Scientist: How does a small helical protein grip a site that mixes exposed loop backbone, nonpolar side chains and charged groups? The target is methylated-DNA--protein-cysteine methyltransferase from Gammaproteobacteria, and the minibinder has 63 residues.

The target is: MDVIHTRNYPSPLGELLLGDWQGALVLCDWRIASNGYHSDSRVPQLLNATLQEQATPLLAETVAQLNAYFTGHRRDFDLPVRLVGTPFQEQVWQALRAIPCGKTCSYQDIADAIGNPKATRAVAGAISRNPASVIIPCHRVIGKNGGLTGYNGGTDALYIKERLLALEQGMRELAF

The starting binder is: DEELRKEAEEIMKKYPDNKIIQFLVEELLHVLDNMDPKDPEYQKKIEMLKKFLRMAIESAESQ

Computed backbone of the complex, before any changes:
Amino acid sequence: MDVIHTRNYPSPLGELLLGDWQGALVLCDWRIASNGYHSDSRVPQLLNATLQEQATPLLAETVAQLNAYFTGHRRDFDLPVRLVGTPFQEQVWQALRAIPCGKTCSYQDIADAIGNPKATRAVAGAISRNPASVIIPCHRVIGKNGGLTGYNGGTDALYIKERLLALEQGMRELAF
Amino acid sequence: DEELRKEAEEIMKKYPDNKIIQFLVEELLHVLDNMDPKDPEYQKKIEMLKKFLRMAIESAESQ
Repeated sequence: MDVIHTRNYPSPLGELLLGDWQGALVLCDWRIASNGYHSDSRVPQLLNATLQEQATPLLAETVAQLNAYFTGHRRDFDLPVRLVGTPFQEQVWQALRAIPCGKTCSYQDIADAIGNPKATRAVAGAISRNPASVIIPCHRVIGKNGGLTGYNGGTDALYIKERLLALEQGMRELAF
Repeated sequence: DEELRKEAEEIMKKYPDNKIIQFLVEELLHVLDNMDPKDPEYQKKIEMLKKFLRMAIESAESQ
């Protein structure tokens, strides 16, 4: 049975569980009440692995990049990420990576980008199950009317989504 | 803490155009206003926000 090494990261917006599997980041998961989906059980199940708290060089680098992000010194992440899910989920999560910091797109835009324009409900479901929040920018997808809908599988996380977008708007206004 | 709130508000006034410092002060004030001080996570969130705020201020002053 394989091992995912984990570390808790106390961000300005709450605690994140970071997970390193074989030198790739497989988890960055908000420690908030969920609406029934638990990346910290699903990812280990899919990888036939257990979670073990242990420092690794990748987790240290992930923490450093998150510190830089939350202080406005990094817009995007340069980390080896392995997105573990169904083929459809992985396709959706990969498409999210193209959304620039400080920009947003609609659920329809993602459905179009993956070549499945009728699948907006399924796309929204995949986005809410993102195993590497913040790093894979699911928070940058918003409703067609500009409204914030579900983040990390529920309305309890809408505050976090709003604040991530506000932070990224602040970075966009900096001279780079 | 009432002293911490005053300090946060002074920082917001000192850096009125720094959107990152404003963001961090807003989060600190949100915790002070909305979180139960008896919550075991309260002090952890306060110390973490103070850490990020110091980092952001240090960066702004080294510009």

Colleague: The structures and binding effects here are predictions, not experimental findings. The binder's second helix lies against target residues including L13, Y159 and R163. Its third meets the target's P12 loop and the helix bearing F70 and T71.

Scientist: What's the likely effect of I20→R on the starting binder?

Colleague: Likely a large loss in predicted binding. I20, in helix 2, rests against the target's T71 and G72, and the mutant has no reliable placement. A long, charged side chain probably suits that close contact poorly.

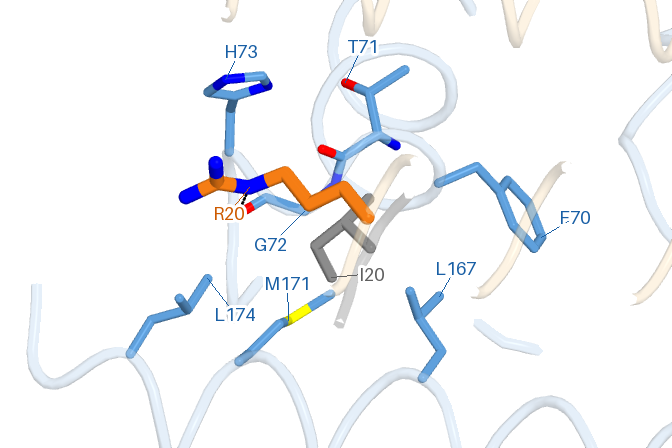
I20→R near target T71 and G72, with the old side chain gray, the new one orange and target residues blue. Only one of the repeated predictions is pictured each time, with dashes for its possible hydrogen bonds; the discussion ignores those that don't recur across predictions.

Scientist: Does V25→A with K51→I impair binding?

Colleague: Yes, predicted binding is impaired. Neither position 25 in helix 2 nor 51 in helix 3 steadily touches the target before or after, so contacts don't explain it.

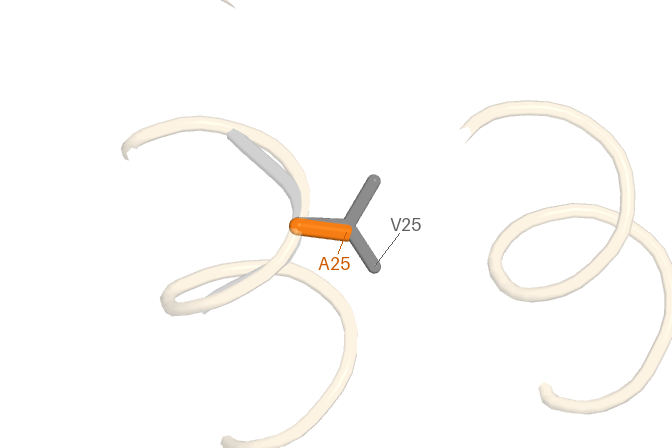
V25→A, with no target residue close enough to draw.

Scientist: What would you anticipate from K45→R with M48→T?

Colleague: A large predicted improvement, making this mutant the running best. Both sit in helix 3. K45 has no lasting contact, whereas R45 hydrogen-bonds to the target's P12 backbone and lies against G14. T48 keeps methionine's contact with target P10 and adds S11. Arginine's hydrogen-bond donors and threonine's compact shape plausibly suit this loop, though the credit can't be divided.

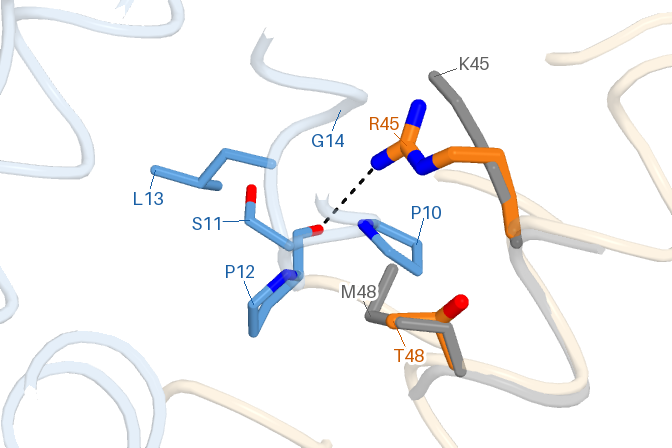
K45→R and M48→T beside target residues P10 through G14.

Scientist: With both carried forward, what's the likely effect of R45→I?

Colleague: A large predicted loss. Isoleucine's side chain can't hydrogen-bond to the target's P12 backbone. The binder settles differently, with I45 against target D112, G115 and P117, suggesting that arginine helps set its position.

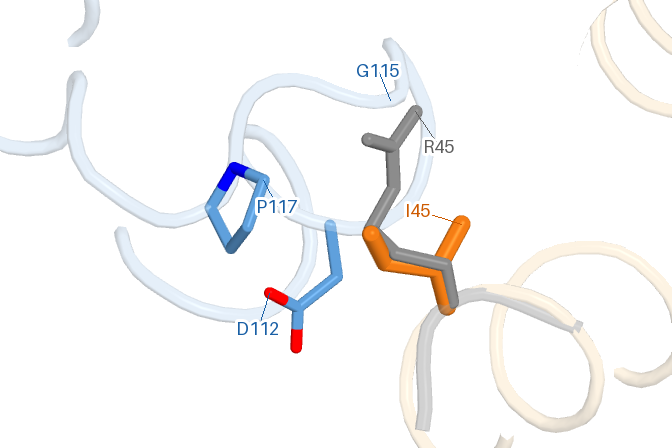
R45→I near target D112, G115 and P117, with the old binder overlaid on the new pose.

Scientist: Does F52→I impair binding?

Colleague: Yes, modelled binding weakens. F52, in helix 3, nestles among target P12, N67, F70 and T71. Isoleucine loses N67, perhaps lacking the ring's reach. The binder's K44 also loses its salt bridge to target E15. Binder I20 gains target G170 and M171, and T48 hydrogen-bonds to the target's P10 backbone, but these don't compensate.

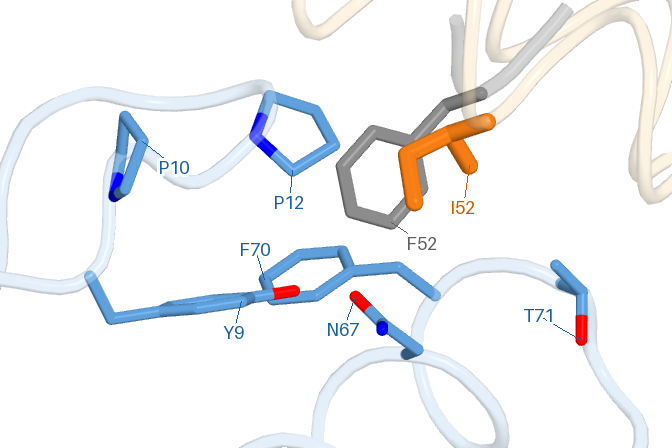
F52→I among target P12, N67, F70 and T71.

Scientist: If you tried F23→V with E27→R, what would you anticipate?

Colleague: A steep predicted decline, with no dependable bound arrangement. In helix 2, F23 touches target L13, R163 and L167. E27 touches target L13, hydrogen-bonds to Y159 and forms a salt bridge with R163. Valine may leave a gap and arginine may repel R163; either could be responsible.

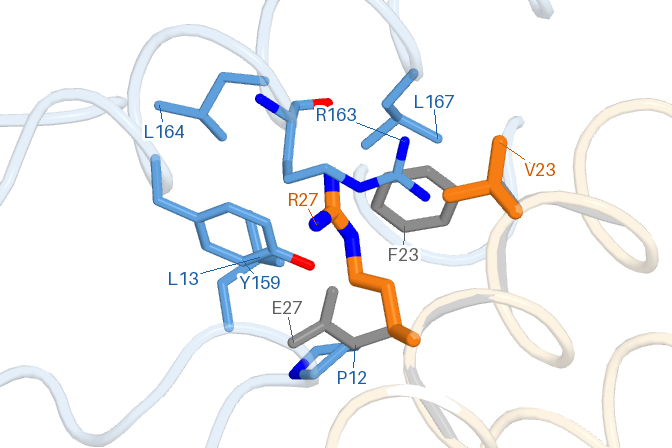
F23→V and E27→R overlaid on the earlier pose, near target L13, Y159, R163 and L167.

Scientist: What's the likely effect of E27→A with R54→Q?

Colleague: A loss in predicted binding. A27 only grazes target P12, L13 and Y159, without the hydrogen bond or salt bridge, although binder K19 gains target E173 and binder F23 gains target F70. Position 54, in helix 3, has no steady contact either way. That points toward E27→A without isolating it.

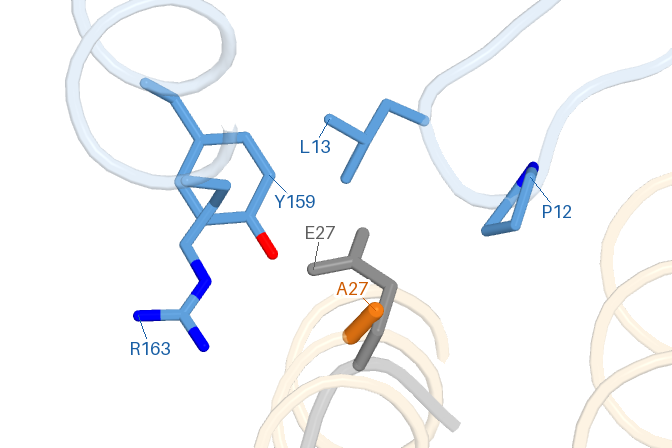
E27→A beside target P12, L13, Y159 and R163.

Scientist: Does R45→K with F52→Q impair binding?

Colleague: Yes, binding is predicted to suffer. K45 loses arginine's hold on target P12 and G14. The binder shifts, and Q52 merely brushes target Q94, R97 and A98, away from phenylalanine's patch. Lysine's shorter reach and glutamine's polarity could both contribute.

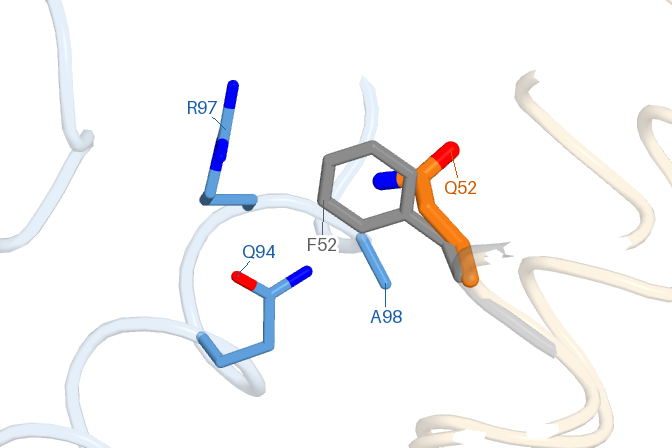
F52→Q near target Q94, R97 and A98, with the old binder overlaid on the new pose.

Scientist: What outcome would you anticipate for E27→Y?

Colleague: A sharp decline in computed binding, with no convincing placement. Tyrosine can't replace glutamate's charge pairing with target R163, and its ring may crowd target L13 and Y159.

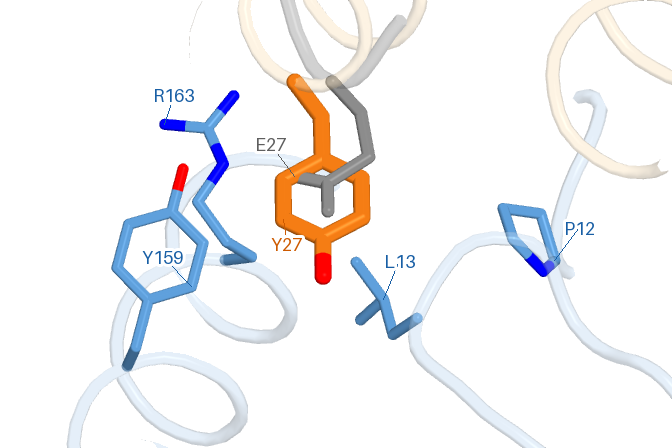
E27→Y beside target L13, Y159 and R163.

Scientist: What's the likely effect of K19→Q?

Colleague: A predicted loss. This helix 2 position touches target G170 with either side chain. The swap removes a positive charge, but the contacts offer no explanation.

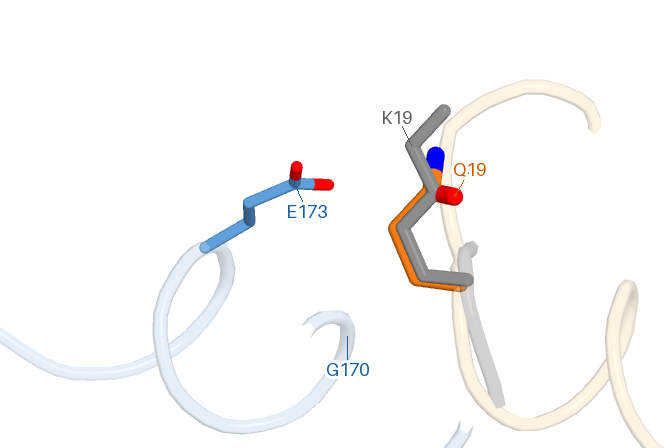
K19→Q near target G170 and E173.

Scientist: Does F23→R impair binding?

Colleague: Yes, severely in the prediction, which finds no trustworthy pose. Phenylalanine lies against target L13, L167 and R163, so arginine would presumably put a charge between leucines and beside another positive group.

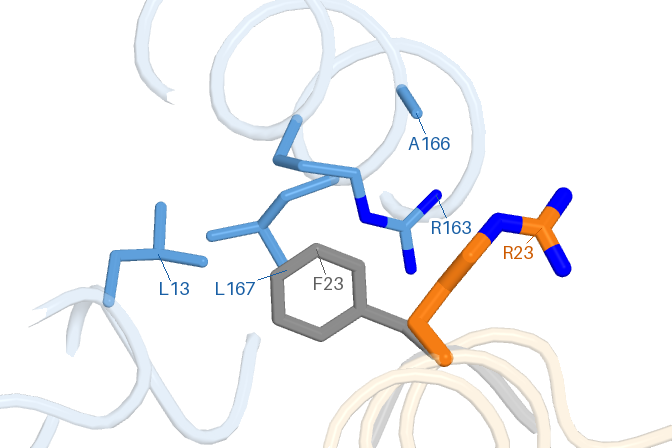
F23→R overlaid on the earlier pose, near target L13, R163 and L167.

Scientist: If you tried L49→I, what would you anticipate?

Colleague: An improvement in predicted binding, so I49 joins R45 and T48 in the running best. Both leucine and isoleucine rest on target P12 from helix 3. Branching nearer the backbone may fit the proline better, but the unchanged contact doesn't establish why.

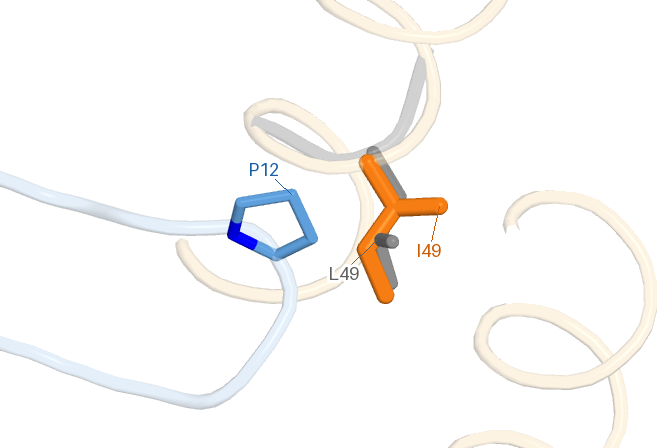
L49→I beside target P12.

Scientist: On that background, what's the likely effect of K19→Q?

Colleague: A large predicted loss. Q19 keeps lysine's contact with target G170 and adds E173, so lost contacts aren't the explanation. Since glutamine fares worse on both backgrounds, lysine may supply a longer-range attraction to that acidic residue.

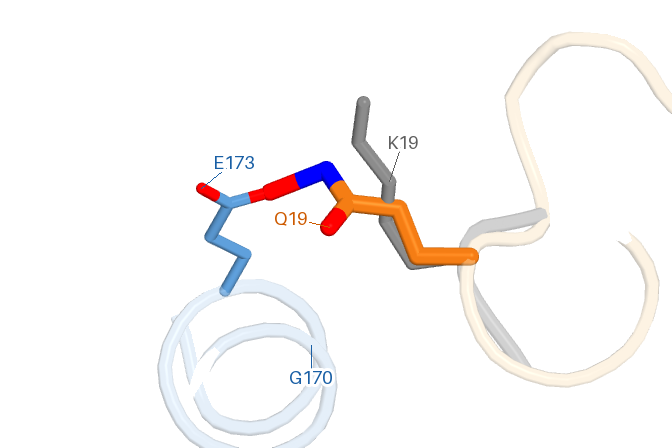
K19→Q beside target G170 and E173.

Scientist: Does I20→S impair binding?

Colleague: Yes, modelled binding falls sharply, and placement becomes uncertain. Small, polar serine probably can't cover target T71 and G72 as isoleucine does. Together with the arginine mutant, this suggests a need for nonpolar bulk.

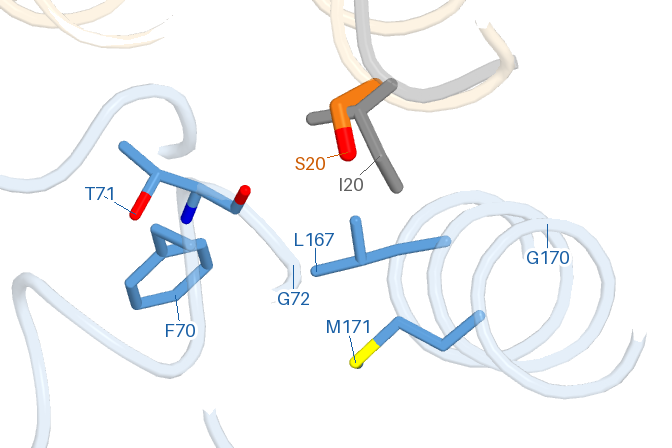
I20→S overlaid on the earlier pose, near target T71, G72, G170 and M171.

Scientist: What would you anticipate from H30→I with R45→L?

Colleague: A predicted decline. Position 30, in helix 2, still touches target Y159. L45 loses the backbone hydrogen bond and only skims target S11, P12 and G14, while binder F23 loses target L13. That fits a role for arginine, though H30→I may contribute.

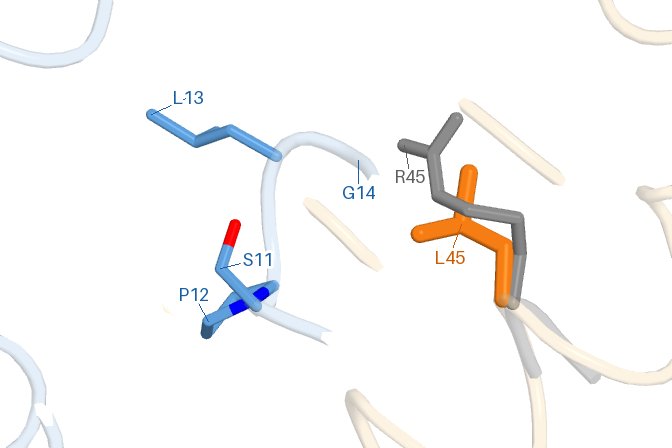
R45→L beside target S11, P12, L13 and G14.

Scientist: What's the likely effect of L24→V?

Colleague: A loss in computed binding. L24 reaches target P12 from helix 2, whereas valine makes no stable contact. It is also nonpolar, but apparently too short.

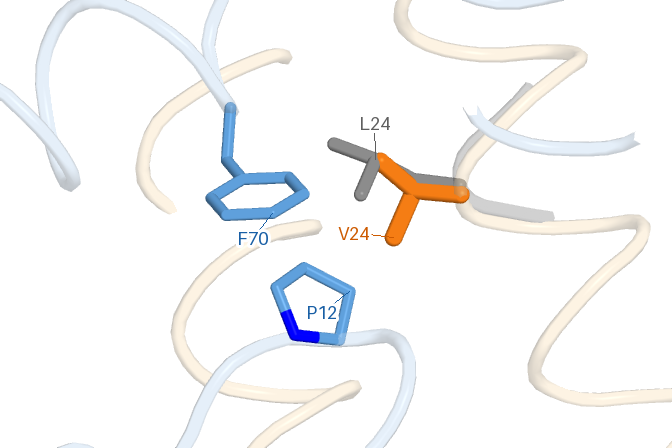
L24→V near target P12 and F70.

Scientist: Does F52→Y impair binding?

Colleague: Yes, predicted binding is greatly impaired, with no reliable docking. Tyrosine adds only a hydroxyl, but among target P12, N67, F70 and T71, that group may lack room or a hydrogen-bond partner.

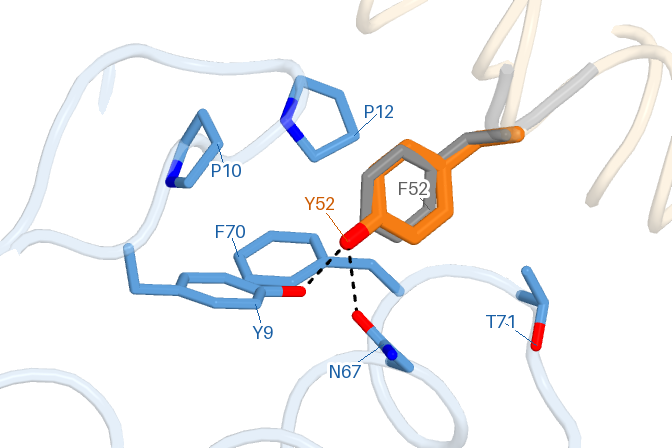
F52→Y among target P12, N67, F70 and T71.

Scientist: Which design is best overall?

Colleague: The one carrying K45→R, M48→T and L49→I, which is predicted to bind far better than the start, with a confidently modelled interface.

Its sequence is: DEELRKEAEEIMKKYPDNKIIQFLVEELLHVLDNMDPKDPEYQKRIETIKKFLRMAIESAESQ

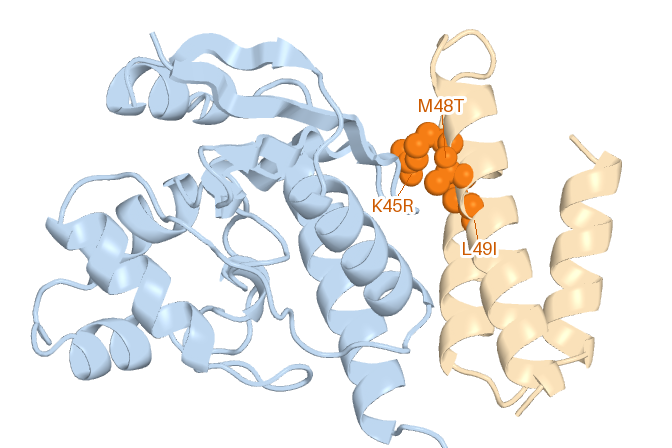
The final complex, with the target pale blue, the binder pale orange and the side chains from K45→R, M48→T and L49→I as orange spheres.

Scientist: What does this target want from a binder?

Colleague: The predictions favor surrounding the target's P12 loop with the binder's L24, I49 and F52, alongside T48 and an R45 that hydrogen-bonds to the loop's backbone. Along helix 2, they favor nonpolar I20 against target T71 and G72, aromatic F23 against target L13 and L167, and acidic E27 paired with target Y159 and R163. Lysine is preferred to glutamine at binder position 19, for less certain reasons.

In the binder, they argue against polar or charged side chains at 20, positive charge at 23, shortening 24, and giving up the acid at 27 or the arginine at 45. At 52, they favor phenylalanine's plain ring over either a smaller side chain or an added hydroxyl.